# Fitting a helical minibinder to NimA

The target is the nitroimidazole reductase NimA from Chitinophaga: MLGNLLPEQIEDILTRHVTGRIGCTDGQQPYIVPVSYAYNGTYLVAHSKPGLKIDIMRKNAAVCFEVDEIDDLVNWRSVLVRGRYQEVTDPREKYYLMKFLVGHLQQYHASELAVLNEMSKGLDIQGEAPPIIRPIVFKITVIEKTGRYEKGMTGHGMAES

The starting binder has 63 residues: QEEEDKAIINFLFFIAYEILDIDDPEEKKDLAEQIEKLVKKIVKNKKIRKKLLKLIRYLKYSQ

Modelled complex:
Amino acid sequence: MLGNLLPEQIEDILTRHVTGRIGCTDGQQPYIVPVSYAYNGTYLVAHSKPGLKIDIMRKNAAVCFEVDEIDDLVNWRSVLVRGRYQEVTDPREKYYLMKFLVGHLQQYHASELAVLNEMSKGLDIQGEAPPIIRPIVFKITVIEKTGRYEKGMTGHGMAES
Amino acid sequence: QEEEDKAIINFLFFIAYEILDIDDPEEKKDLAEQIEKLVKKIVKNKKIRKKLLKLIRYLKYSQ
């Protein structure tokens, strides 16, 4: 069976994960990258190293965001968010948003460790000197949320799952 | 297992440096304390945990 997720299912999936994927473009090439995030019921909070994706989103704030759960080829759910990049520069707002992101991070899944590692790549924190790279904190304001699912025969006998 | 531990540890160091961008001393202290709680909860290696907590304490009182 294929279908659309209910709003409460979309909210639950967005809340349960700490990593997802952002799509952005400078108008010529699409760019898709993993990000660390937290969803507060209204918008997404993320942070990132400076780099190409930040440069793109600063020039074109129209973005999409995707998170999914894939059990097998016929049992999965996927959430797509259409939204806008909004960089956070105010230290007080950054404080509140970082508190929220830190609190949310505790629920990471083992499958998300590769993404978290990629985000910290290039930071040799085990050395003596602190890293020079300052992170960027940003929001994705939500314009639209949609979700799709498939529930196939192999998942039929499983309760709730 | 050791690679997974490295990944989360490196990411926690990355997060800790966000403290530098917070201007208000009370907000710095509060954010630092939240990160300390997370480190204590998820970093199992005592030597690495101590190093992380030392860094966060330094950042907590930075100007």

Binder helix 1 runs past the target's strand residue H47 and the loop spanning P130 to P135. Binder helix 2 lies against helical target residues, including R92, Y95, K99, V102 and Q106, while helix 3 reaches the loop around I125 and Q126.

All structures and effects on binding described here are computed, and none has been tested experimentally. Each candidate carries substitutions in the binder and is compared with the running best, initially the starting design.

## Helices 1 and 2 and the loop between them

I15→L + Q34→D ranks lower than the start. Binder I15 originally packs against target H47, and Q34 against target K99. Aspartate might seem a natural partner for lysine, but it has less reach than glutamine. The candidate has no reliable modeled placement, so the cause stays open.

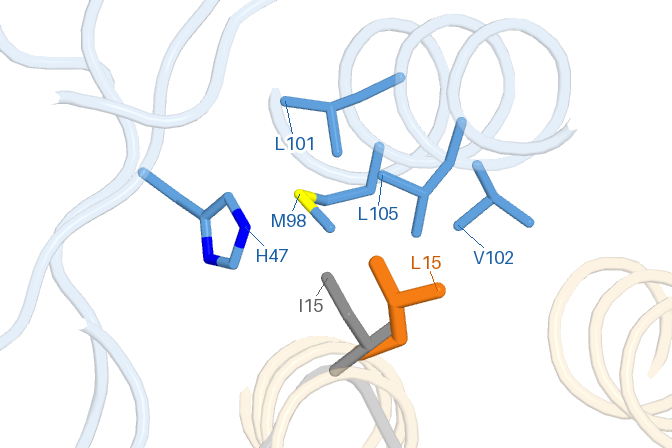
I15→L near target H47, M98 and L105, overlaid on the earlier pose, with the old side chain gray, the new one orange and target residues blue. Throughout, dashed lines are the polar contacts of just the one model drawn; some don't hold up in repeat predictions, and the text doesn't count them.

With I22→Q + I35→M, the design ranks much lower. Binder I22, in the connecting loop, rests on target K94 and Y95, while I35 meets target V102. Swapping compact, branched side chains for flexible ones, one of them polar, may loosen this packing, although the new arrangement is uncertain.

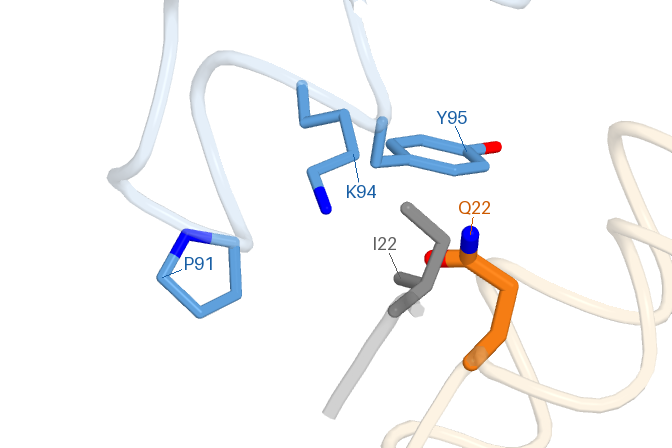
I22→Q beside target P91, K94 and Y95.

E18→K + D30→Q also ranks far below the start, with no dependable pose. Binder E18 had packed against target M98 and P135. Binder D30 had hydrogen-bonded to target Y95 and formed a salt bridge with K99, which neutral glutamine cannot do. Removing acids and adding a lysine plausibly clashes with this basic stretch of the target.

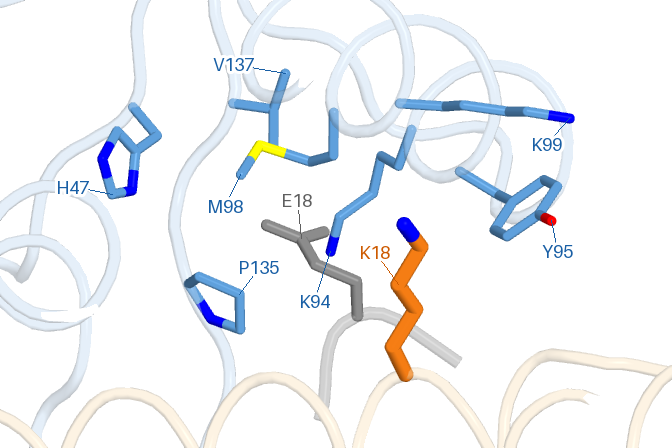
E18→K among target K94, M98, P135 and V137.

L20→K + D21→R + D23→T + E27→D ranks much lower too. In the starting binder, L20 grazes target R134, D21 forms salt bridges with K94 and R134, D23 touches P91, and E27 pairs with R92. The substitutions put positive charge where the target is already positive and shorten the acid at 27. Repulsion is a reasonable guess, but the docking is unresolved and no substitution is isolated.

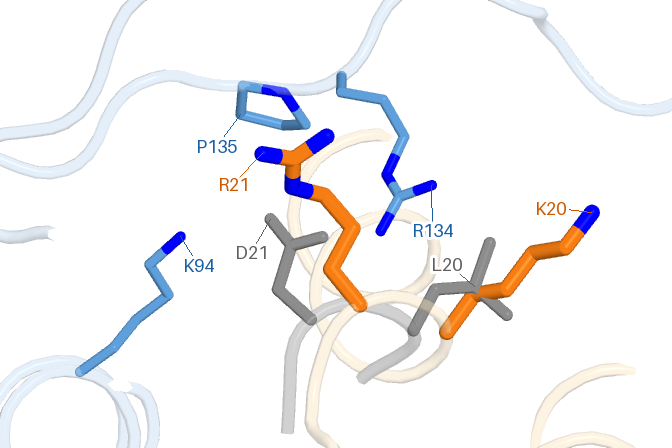
D21→R and L20→K, superimposed on the earlier pose, near target K94, R134 and P135.

## Helix 1 and the proline-rich loop

Y17→W + E18→T ranks much higher and becomes the running best. Binder Y17 lay against target P130 and P131, whereas the larger tryptophan packs on I132. T18 keeps the glutamate's contacts with target M98 and P135, perhaps suiting those nonpolar neighbors better without a charge. Binder L20 now settles against target R134, and the Q34 backbone gains a hydrogen bond to target Q106, though some packing is lost elsewhere. The two substitutions share the credit.

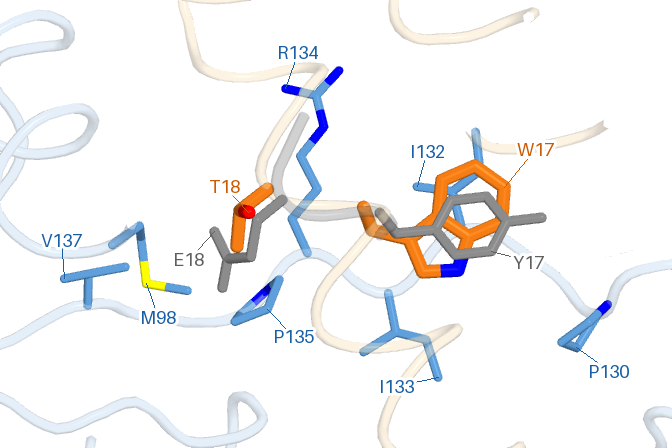
E18→T and Y17→W with target M98, P130, I132 and P135.

W17→D + L38→F ranks far below this new design. Binder W17 had covered target I132, and L38, on helix 2, had fitted against target L105 and Q106. The pair removes a large ring at one site and adds one at another. With no trustworthy structure, neither can be singled out.

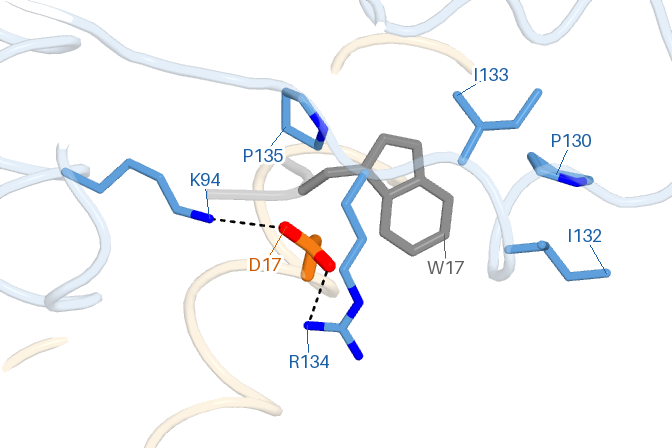
W17→D beside target P130, I132 and R134.

F14→W + I22→L + E27→L + L38→F ranks much lower as well. Binder F14 had nestled among target H47, S48, K49, M119 and P135, where tryptophan may be too bulky. Leucine at 27 cannot keep the salt bridge to target R92. The other substitutions reshape side chains that faced target Y95 and L105, and the model finds no convincing fit for the combination.

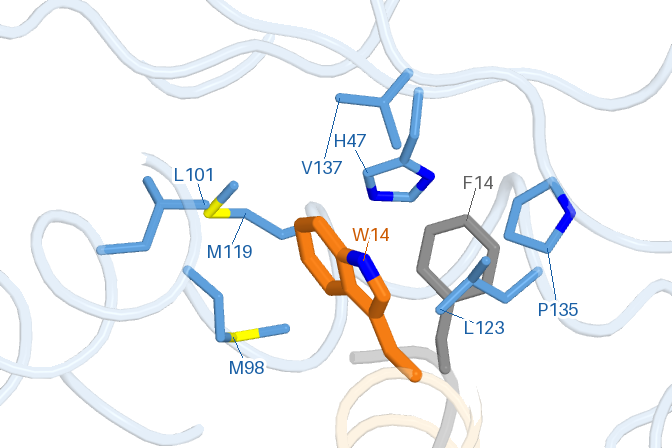
F14→W near target H47, M119, L123 and P135.

## Around target R92 and P91

For E27→I + K51→L, the ranking is again much lower. Binder E27 both pairs with target R92 and packs on Y95, while K51, on helix 3, only brushes the loop at target I125. Losing the salt bridge seems the likelier cost, but that is an inference, since the candidate's position on the target is unclear.

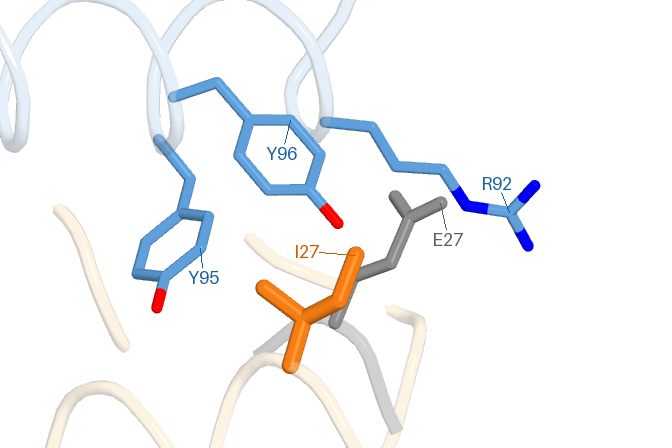
E27→I next to target R92, Y95 and Y96.

F14→M + T18→F + E27→R + K51→A ranks far lower than the running best. Binder M14 stays against target H47, S48 and K49 but loses M119 and P135. F18 extends its reach to target K94 and V137, and A51 just skims I125. Binder R27 sits close to target R92, turning an attraction into a likely repulsion, which may outweigh the extra packing at 18.

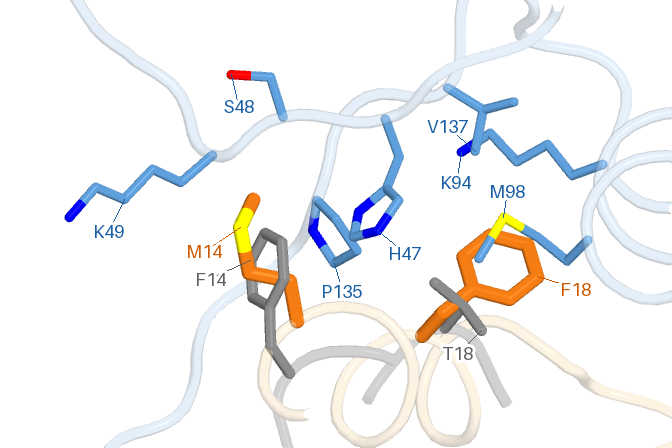
F14→M and T18→F with target H47, K49, M98, P135 and V137.

Q1→N + D23→T ranks higher, and both substitutions are carried forward. Binder residue 1 has no lasting target contact in either form, and T23 packs on target P91 just as aspartate did. The contacts do not explain the gain. They do show that threonine can fit at 23, despite its presence in an earlier, much lower-ranked candidate.

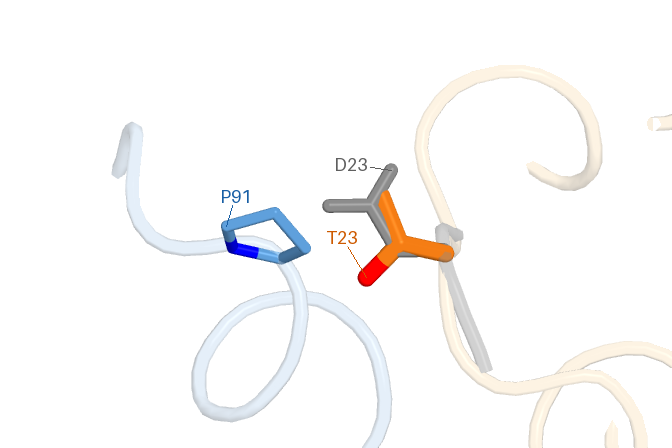
D23→T beside target P91.

## The surface around target H47 and I125

F13→Q + F14→S + K51→Y + Y58→R ranks higher and takes over as the running best. Binder S14 trades phenylalanine's broad packing for a hydrogen bond to target H47. Q13 gives up target I125 and only grazes P130, but Y51 now packs on I125, so helix 3 may be taking over from helix 1 there. Binder position 58 makes no stable contact before or after. The binder's A7 backbone also gains a hydrogen bond to target N117. Any of the substitutions could contribute.

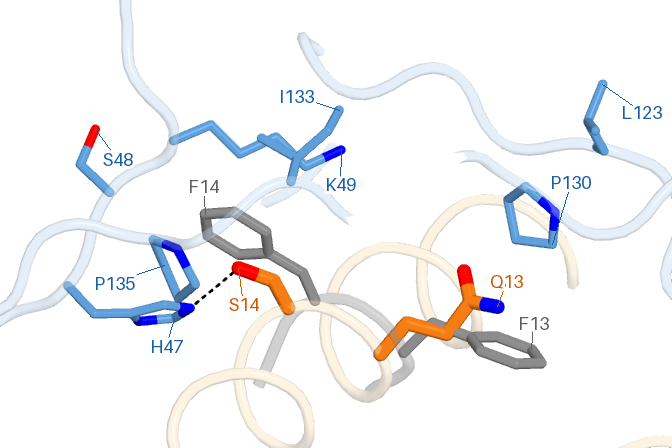
F14→S and F13→Q near target H47, K49, L123 and P130.

I9→L + L12→K ranks much lower. Binder I9 had only a glancing contact with target I125, and L12 had no persistent one; both replacements merely brush target N117. The clearer losses lie nearby: binder F11 leaves target S36 and H47, and A7 leaves A114. The original residues may help hold helix 1 in position.

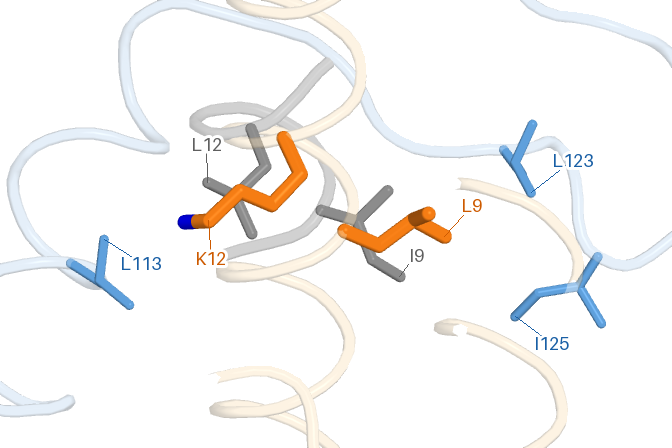
I9→L and L12→K with target L113, L123 and I125.

I15→M + W17→D ranks about level with the running best, which stays in place. Binder M15 keeps target H47, adds a backbone hydrogen bond to it and reaches V102. D17 retains target I132 and picks up P135 while losing P130 and I133. Binder A7 loses its hold on target A114 and N117. Gains and losses may cancel, and tryptophan at 17 appears dispensable in this setting.

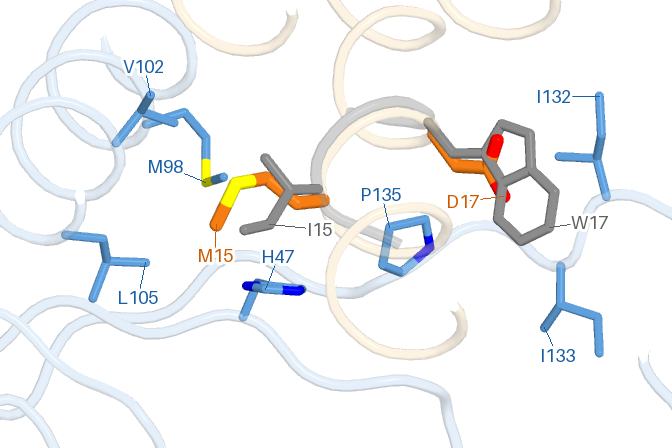
I15→M and W17→D among target H47, V102, I132 and P135.

## The target helices from V102 to N117

N10→K + I42→H ranks lower. Binder N10 sat loosely near target K49, N117, S120 and K121, and the lysine packs on S120. H42 exchanges isoleucine's contact with target A110 for H109, L113 and a hydrogen bond to the Y108 backbone, while binder K37 loses target Q106. The added contacts bring no benefit, possibly because K10 introduces positive charge near target lysines.

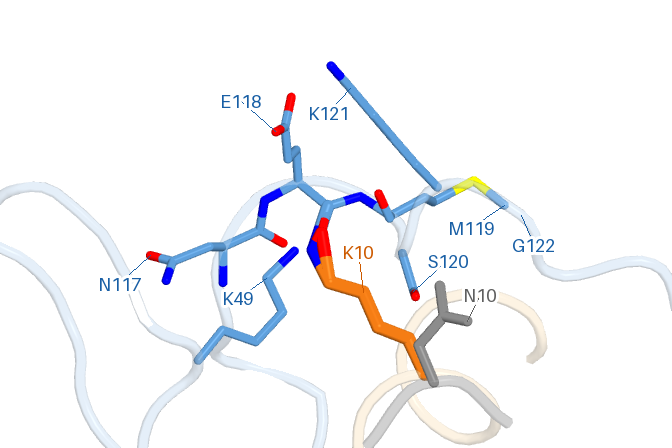
N10→K near target K49, N117, S120 and K121.

A7→V + F11→Q + W17→N + L38→Q also ranks lower. Binder F11 had spanned target S36, H47, L105, L113 and L116, of which glutamine keeps only L116. V7 packs on target L116 and N117 but loses the backbone hydrogen bond. N17 hydrogen-bonds to the target's I133 backbone, and Q38 to Q106 while leaving L105. Binder K37 and K41 both lose target Q106. The new polar contacts probably fail to repay the lost hydrophobic packing.

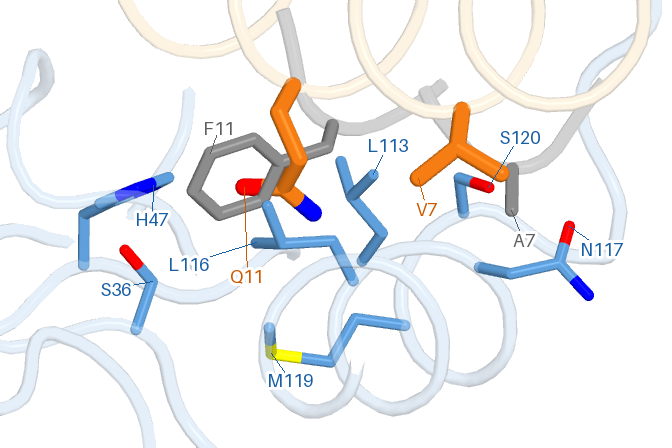
F11→Q and A7→V with target S36, H47, L113, L116 and N117.

I15→M + L38→F leaves the ranking essentially unchanged and is not kept. Binder M15 again adds target V102 to H47, while F38 keeps L105 and Q106 and trades V102 for L113. Binder Q34 loses target K99, and the hydrogen bond from binder A7 disappears. Phenylalanine can evidently fit at 38 here, so its bulk alone is a poor explanation for the earlier drops.

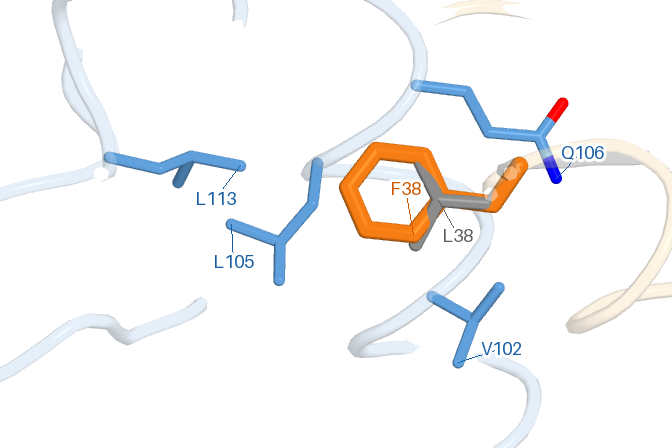
L38→F against target V102, L105, Q106 and L113.

## What this surface wants

The best design overall carries Q1→N + F13→Q + F14→S + Y17→W + E18→T + D23→T + K51→Y + Y58→R. It ranks far above the start, and its interface is predicted with confidence.

Its sequence is: NEEEDKAIINFLQSIAWTILDITDPEEKKDLAEQIEKLVKKIVKNKKIRKYLLKLIRRLKYSQ

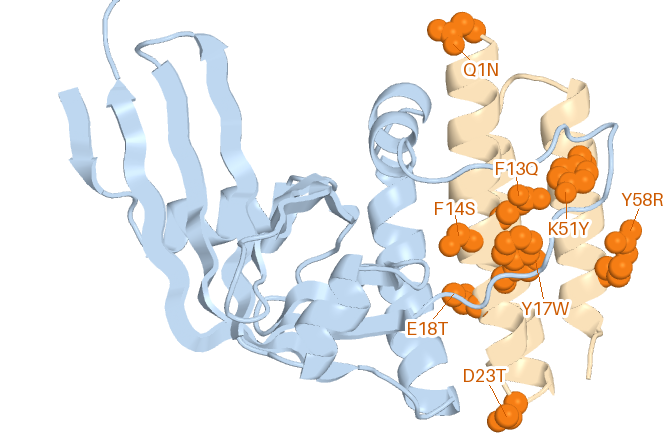
The final complex, with the target pale blue, the binder pale orange and side chains that differ from the start shown as orange spheres.

The predictions favor acids facing the target's basic patch: binder D21 against K94 and R134, E27 against R92, and D30 against K99. Every candidate that alters one of these ranks much lower, though always with other substitutions present.

They also favor a hydrophobic center. Binder F11 supplies a large ring between target H47, L105 and L116, with nonpolar I15 beside it. Binder I22, L31, I35 and L38 follow the target from Y95 to L105, and I42 meets A110. Methionine at 15 and phenylalanine at 38 are tolerated together, without a gain.

Along the rest of helix 1, the preferred combination has a small hydrogen-bonding serine at 14 for target H47 and a compact, neutral threonine at 18 for M98 and P135. Tryptophan at 17 covers target I132, although aspartate can stand in when paired with M15. On helix 3, tyrosine at 51 provides a ring for target I125.

The modeled results argue against positive charge near the target's lysines and arginines, against making positions 11 and 38 polar together, and against treating binder I9 and L12 as free to change simply because they make so little contact.